Engineer: The target is a DUF3127 domain-containing protein from an uncultured Caudovirales phage: MNIEIKGQIVGINETEVKSEKFSKREFKVTTLDQYPNTYKIQVTNEKCPLLDKFKVGDEVNVHCNLNGRDWTNPTTQIVSNFISLDCWRIEQVTNEVKVENTILEDSKDLPF

The starting binder is: DNSEKELIKWMLRLIKKIRKRLSRRFLRKFQKFLDQLEKFAESGMKFTQLWDMFEMFLKEVKEDGYEEDYKKIMKLVNQ

Backbone model:
């Protein structure tokens, strides 16, 4: 299921090398709505460097696949659920700071 | 995409190596885990989820006291 998550980055981990063929990198995004949620999101392999240009505090739009699956341990019969947010694109969302100060306010140093 | 298919193939080869190189005692205990991993790899499970299953399998191997087999598996993973 393809979804978009908008929010603020609150954590970026280093890349974890899991094997010769597989690495992943986790980061967290907290939504900026009335009831914020924090999501753990990951990138894999060649996408791990995508996070190099971002930092904690950045407002982003994250394009993810939401994946989920049950697995039953064949020995214990205990069910585990695996849910992941697999990021394939991340974009900076820049709220342009409207310059509300006017030249007149900055002119308070004028002798009149 | 092709990267996903290559990761799945790599996991299937890893499972084959484990079946071939680990002891009969180990395989008697964990064959059902390996069968499930193989089945999910072949069914088009996302590699990130398949990896999470594999890590649970490794945890079970270590917790059940198969430390020597765990080390052999990690050697194969890190080749």
């Amino acid at each position: 299921m393809n979804i978009e998550i908008k929010g603020q980055i609150v954590g970026i981990n280093e890349t974890e090398v899991k094997s010769e063929k597989f690495s992943k990198r986790e980061f967290k995004v907290t939504t900026l709505d009335q009831y914020p949620n924090t999501y753990k999101i990951q990138v894999t392999n060649e996408k791990c460097p995508l996070l190099d240009k971002f930092k904690v505090g950045d407002e982003v739009n994250v394009h993810c696949n939401l994946n989920g699956r049950d697995w039953t341990n064949p020995t214990t019969q205990i069910v585990s659920n695996f849910i992941s947010l697999d990021c394939w694109r991340i974009e900076q969302v820049t709220n342009e700071v409207k310059v509300e100060n006017t030249i007149l306010e900055d002119s308070k140093d004028l002798p009149f | 995409d092709n990267s996903e298919k290559e990761l799945i193939k790599w996991m299937l080869r890893l499972i084959k190596k484990i079946r071939k190189r680990l002891s009969r005692r180990f395989l008697r205990k964990f064959q059902k885990f390996l069968d499930q991993l193989e089945k999910f790899a072949e069914s088009g499970m996302k590699f990130t989820q398949l990896w999470d299953m594999f890590e649970m399998f490794l945890k079970e191997v270590k917790e059940d006291g198969y430390e020597e087999d765990y080390k052999k598996i990690m050697k194969l993973v890190n080749q």

Analyst: All structures and changes in binding here are computed predictions, not laboratory measurements.

Engineer: The first mutant changes the binder's M to I at position 53, in helix 3, where methionine rests against target W71 and F82. How does it fare?

Analyst: It ranks better and becomes the baseline. I53 touches the same two rings, while binder Q49 gains a hydrogen bond to target R69 and a few contacts elsewhere drop away. The stiffer, branched isoleucine may fit this aromatic patch more snugly.

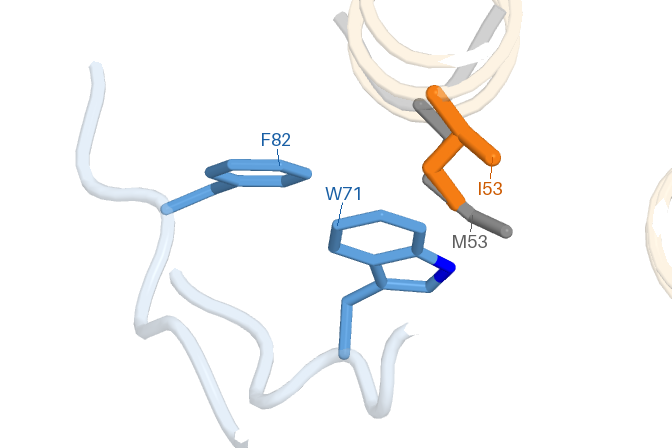
M to I at position 53 beside target W71 and F82, with the old side chain gray, the new one orange and target residues blue. Each close-up shows one of several predicted models, with close polar atoms joined by dashes; the text goes by what most predictions agree on, which may be fewer bonds.

Engineer: What about Q to M at position 36 with E to D at position 55? Q36, in helix 2, touches target P74 and hydrogen-bonds to W71 and the T72 backbone. E55, in helix 3, forms a salt bridge with target K18.

Analyst: This is expected to be a far weaker binder, so the baseline stays. M36 lies against target W71 and P74 without either hydrogen bond, and D55 has no steady contact, probably because aspartate is too short. Either loss could be responsible.

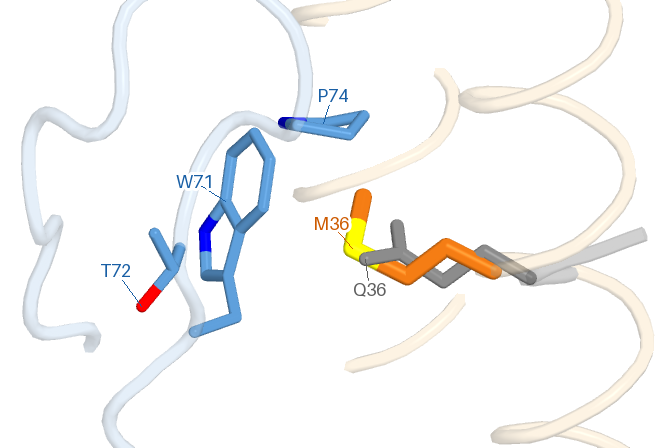
Q to M at position 36, with target W71, T72 and P74.

Engineer: Suppose we take Q to N at position 36, plus M to I at position 45, a loop residue touching target R69?

Analyst: The ranking hardly moves, and neither is kept. N36 retains the hydrogen bond to target W71 and the P74 contact, and I45 still meets target R69. A shorter amide seems adequate, even without the backbone bond.

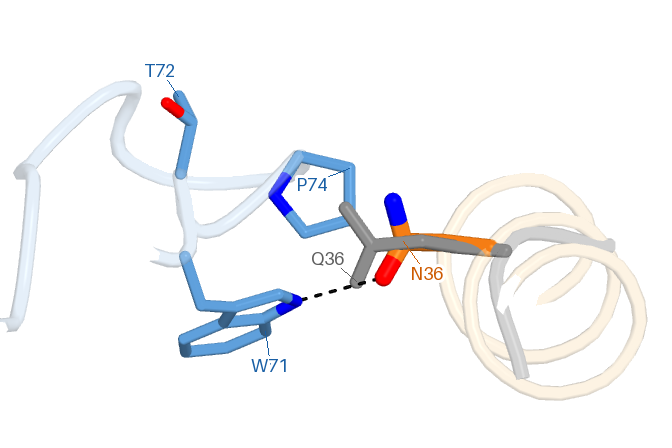
Q to N at position 36, with target W71, T72 and P74.

Engineer: Next come F to S at position 40, in helix 2, and I to L at position 53. Both old residues touch target W71, and I53 also meets target F82.

Analyst: That mutant ranks far worse and is dropped. L53 still reaches both rings, but S40 makes no lasting contact, and binder Q49 loses its hydrogen bond to target R69. Removing a large side chain beside the target's tryptophan is a likely cost, though leucine's different shape may contribute.

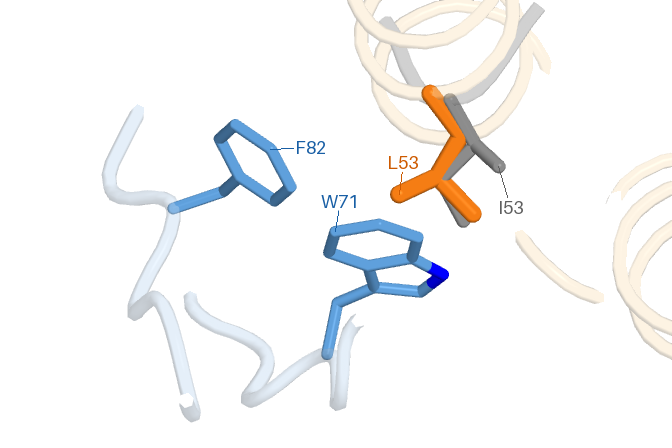
I to L at position 53, with target W71 and F82.

Engineer: How about K to R at position 29 and Q to I at position 49? K29, in helix 2, has no steady partner, while Q49, in helix 3, hydrogen-bonds to target R69.

Analyst: The pair is expected to give a stronger binder, and both join the baseline. R29 hydrogen-bonds to target T75. I49 trades its old partner for target N67, F82, I83 and S84, and binder T48 regains a hydrogen bond to target D86. Arginine's reach and isoleucine's nonpolar packing could both help, but their effects can't be separated.

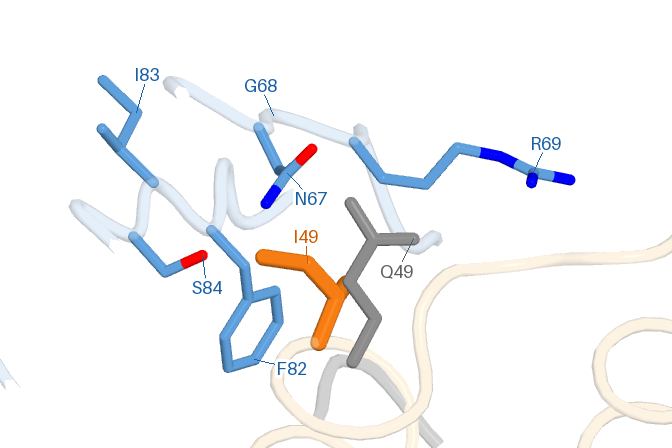
Q to I at position 49, with target N67, G68, R69, F82, I83 and S84.

Engineer: What happens with W to P at position 51? This helix 3 tryptophan lies against target K18 and F22.

Analyst: It ranks far worse, so W51 stays. The prediction can't place this mutant reliably on the target, leaving no contacts to interpret. Proline removes a broad aromatic surface and lacks the backbone NH a helix needs, so it may damage both the interface and the fold.

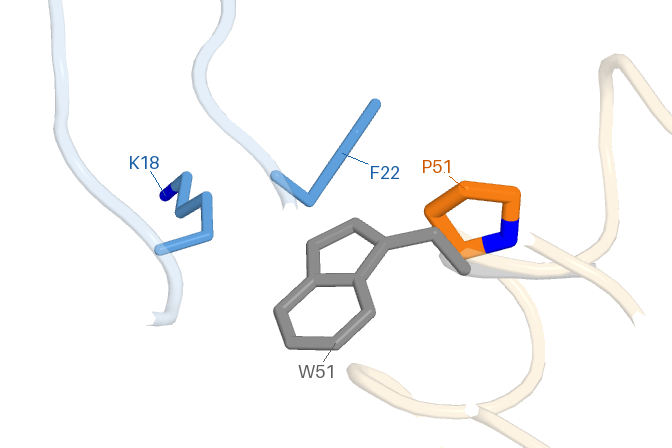
W to P at position 51, with the mutant laid onto the baseline's pose near target K18 and F22.

Engineer: And K to P at position 46, the loop residue touching target N67?

Analyst: There is no real change, and the baseline keeps lysine. P46 still touches target N67, and binder I49 adds a contact with target R69. Proline is probably easier to accommodate just before a helix than within one.

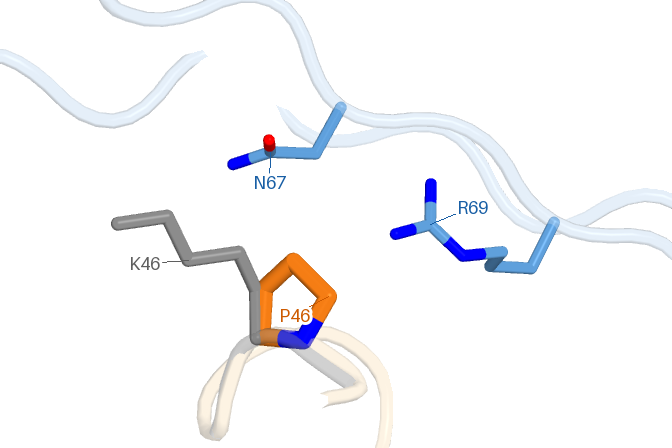
K to P at position 46, with target N67 and R69.

Engineer: Now take F to H at position 33 and E to M at position 60. F33, in helix 2, contacts target W71, N73 and P74. E60, in helix 3, hydrogen-bonds to target N73.

Analyst: The mutant ranks about level and isn't adopted. Both positions let go of target N73, but H33 stays against target W71 and P74, and M60 also reaches that tryptophan. Histidine's flat ring may stand in for phenylalanine, while methionine's packing may offset the lost bond.

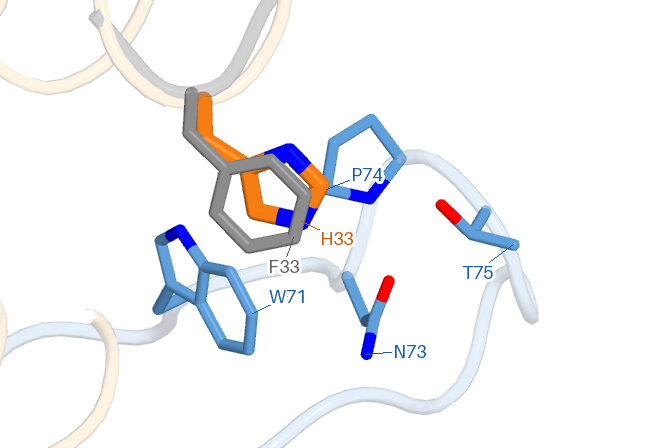
F to H at position 33, with target W71, N73, P74 and T75.

Engineer: In helix 1, W10 touches target S19 and K21. What does W to F at position 10 do?

Analyst: Predicted binding is about the same, so W10 remains. F10 meets the same two residues, suggesting that a smaller ring is enough here.

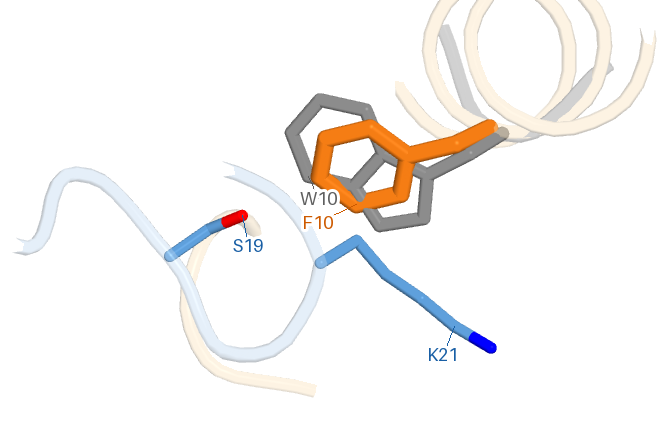
W to F at position 10, with target S19 and K21.

Engineer: What of I to N at position 8, a helix 1 residue with no steady target contact?

Analyst: It ranks much like the baseline and isn't carried forward. N8 doesn't engage the target either, which probably explains the indifference.

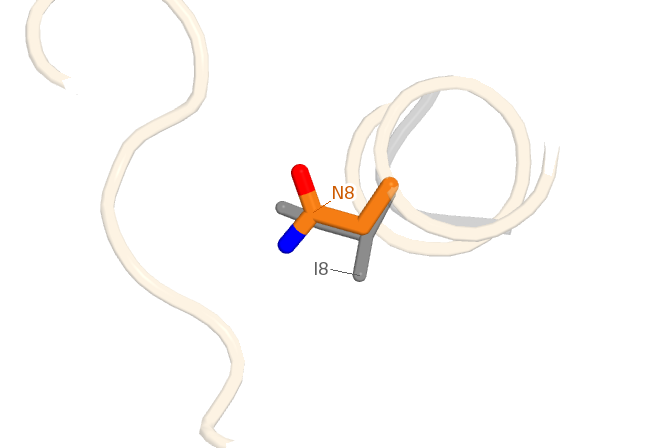
I to N at position 8, with no target residue near enough to draw.

Engineer: Consider E to R at position 6 with F to E at position 40. E6, in helix 1, has no regular target partner, and F40 leans on target W71.

Analyst: This ranks better, and both substitutions enter the baseline. E40 still touches target W71 and adds a salt bridge with target R69. Binder L37 now meets that tryptophan too, although binder Q36 loses its hydrogen bond to it. Glutamate plausibly suits the spot because its carbon stem can lie against the ring while its tip pairs with arginine. R6 makes no steady contact, but its contribution can't be excluded.

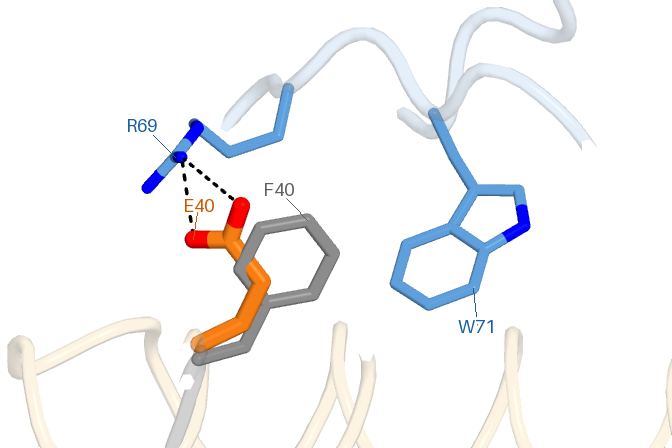
F to E at position 40, with target R69 and W71.

Engineer: Binder K32, in helix 2, sits against target P74. How does K to W at position 32 fare?

Analyst: A weaker binder is expected, so lysine stays. W32 touches the same proline and no other contacts shift, so they don't explain the decline.

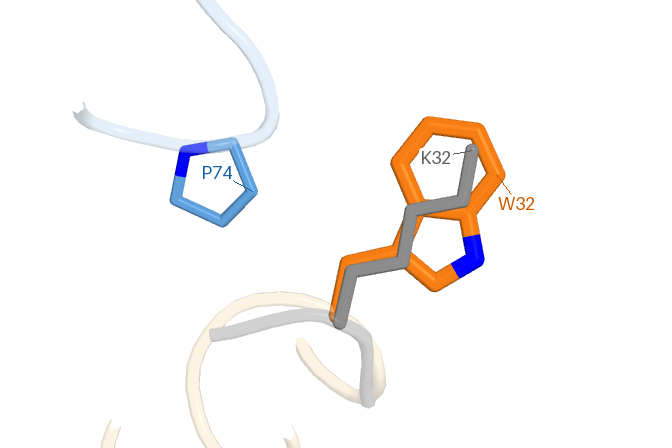
K to W at position 32, with target P74.

Engineer: What about E to M at position 40 and V to T at position 77? E40 engages target R69 and W71, while V77, in helix 4, only grazes target K18, S19 and E20.

Analyst: That ranks worse and is set aside. M40 keeps the contact with target W71 but can't form the salt bridge, and binder L37 loses its contact with the ring. T77 remains as peripheral as valine. The missing charge pair is the likelier cause, though it isn't isolated.

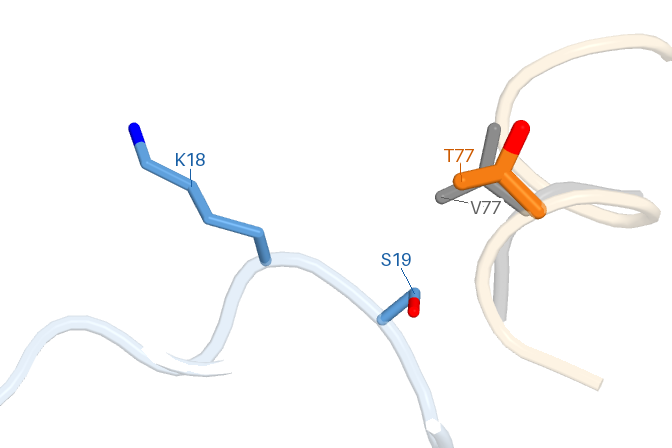
V to T at position 77, with target K18 and S19.

Engineer: Next are W to R at position 10 and I to T at position 49. W10 meets target S19 and K21, and I49 meets target N67, F82 and I83.

Analyst: The ranking is essentially unchanged, and the baseline holds. R10 still touches target K21 and forms a salt bridge with target E20. T49 exchanges isoleucine's partners for target R69. The new charge pair might compensate for lost packing, or both substitutions might matter little.

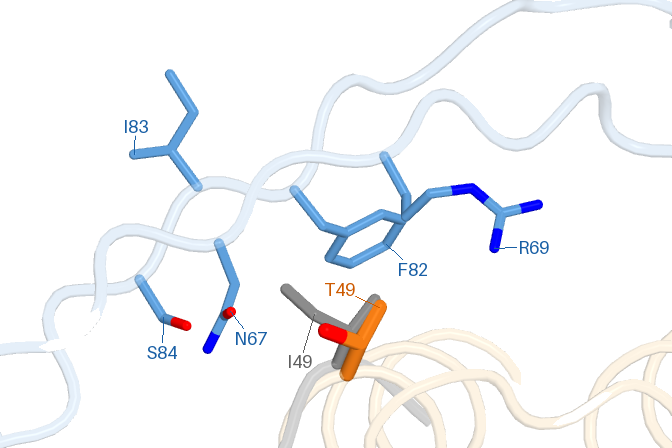
I to T at position 49, with target N67, R69, F82, I83 and S84.

Engineer: Back in the loop beside target N67, what does K to R at position 46 do?

Analyst: It is expected to bind about equally well and isn't kept. R46 touches target N67 just as lysine and proline do, so this contact seems to need no particular side chain.

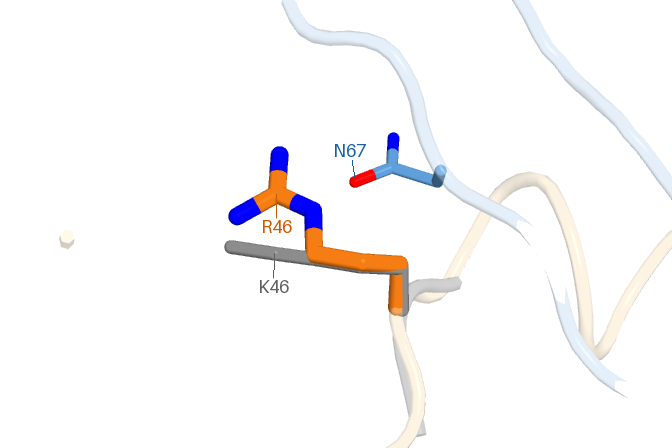
K to R at position 46, with target N67.

Engineer: How about E to L at position 40, the partner of target R69 and W71, with F to V at position 47, which starts helix 3 against target F22?

Analyst: The mutant ranks far worse, and both are discarded. L40 has no salt bridge and only brushes target W71, while V47 loses touch with target F22. Giving up a charge pair and an aromatic contact together could explain the size of the drop, but each one's share is unknown.

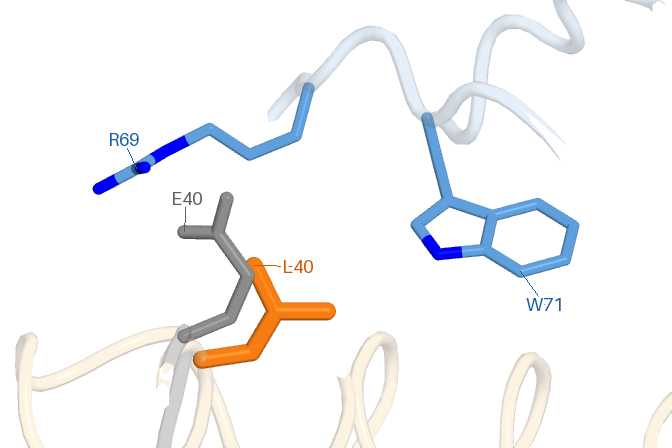
E to L at position 40, with target R69 and W71.

Engineer: And E to S at position 55 with E to D at position 60? E55 pairs with target K18, and E60 hydrogen-bonds to target N73.

Analyst: This is expected to be a weaker binder, so both glutamates stay. S55 has no steady contact, D60 scarcely reaches target N73, and binder M56 comes away from target W71. Both replacements seem too short, and serine also lacks the charge. Since the mutant containing M60 loses the same hydrogen bond without penalty, position 55 is the stronger suspect.

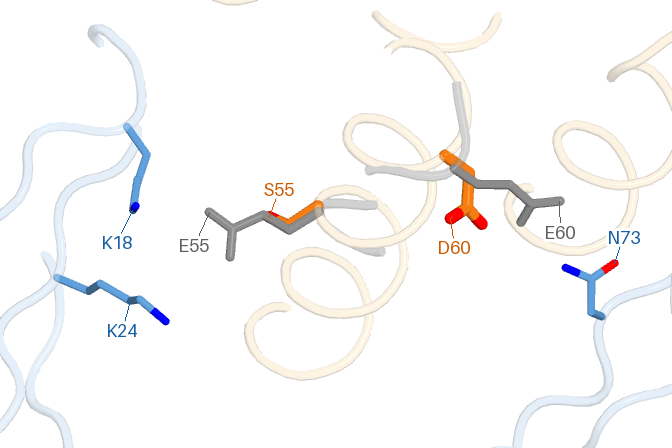
E to S at position 55 and E to D at position 60, with target K18, K24 and N73.

Engineer: Which design comes out best overall?

Analyst: The one carrying E to R at position 6, K to R at position 29, F to E at position 40, Q to I at position 49 and M to I at position 53. It ranks far better than the start, and its interface is confidently predicted. Its sequence is: DNSEKRLIKWMLRLIKKIRKRLSRRFLRRFQKFLDQLEKEAESGMKFTILWDIFEMFLKEVKEDGYEEDYKKIMKLVNQ

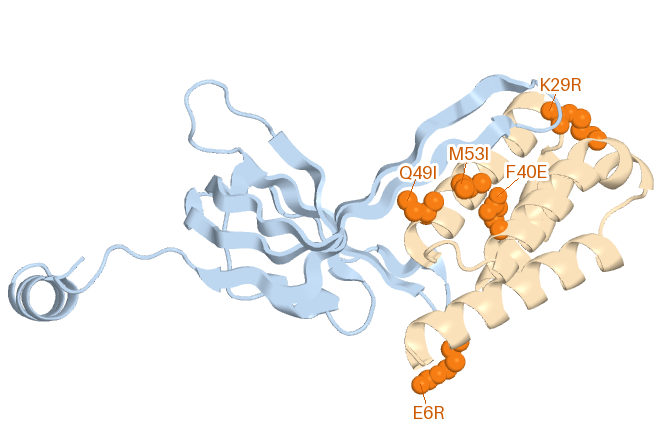
The final complex, with the target pale blue, the binder pale orange and side chains that differ from the start as orange spheres.

Engineer: So what does this target want from a binder?

Analyst: The predictions favor nonpolar cover for the target's aromatic residues, supplied mainly by helices 2 and 3. Binder F33, L37, I53 and M56 gather around target W71. Binder I49, I53 and M56 cover target F82, and binder F47 and W51 meet target F22. Isoleucine at position 53 is the only gain shown by a single substitution. I49 arrives together with R29, which reaches target T75.

Around that core, they favor long acidic side chains facing the target's positive charges: binder E40 for target R69 and binder E55 for target K18. Every mutant that removes either glutamate ranks worse, although each carries a second substitution. An amide appears to suit binder position 36, while positions 10 and 46 accept varied side chains.

The predictions argue against proline at binder position 51 and tryptophan at 32. With less certainty, because the substitutions come in pairs, they also disfavor shrinking F47, putting serine at 40, or replacing E40 or E55 with side chains that can't keep their salt bridges.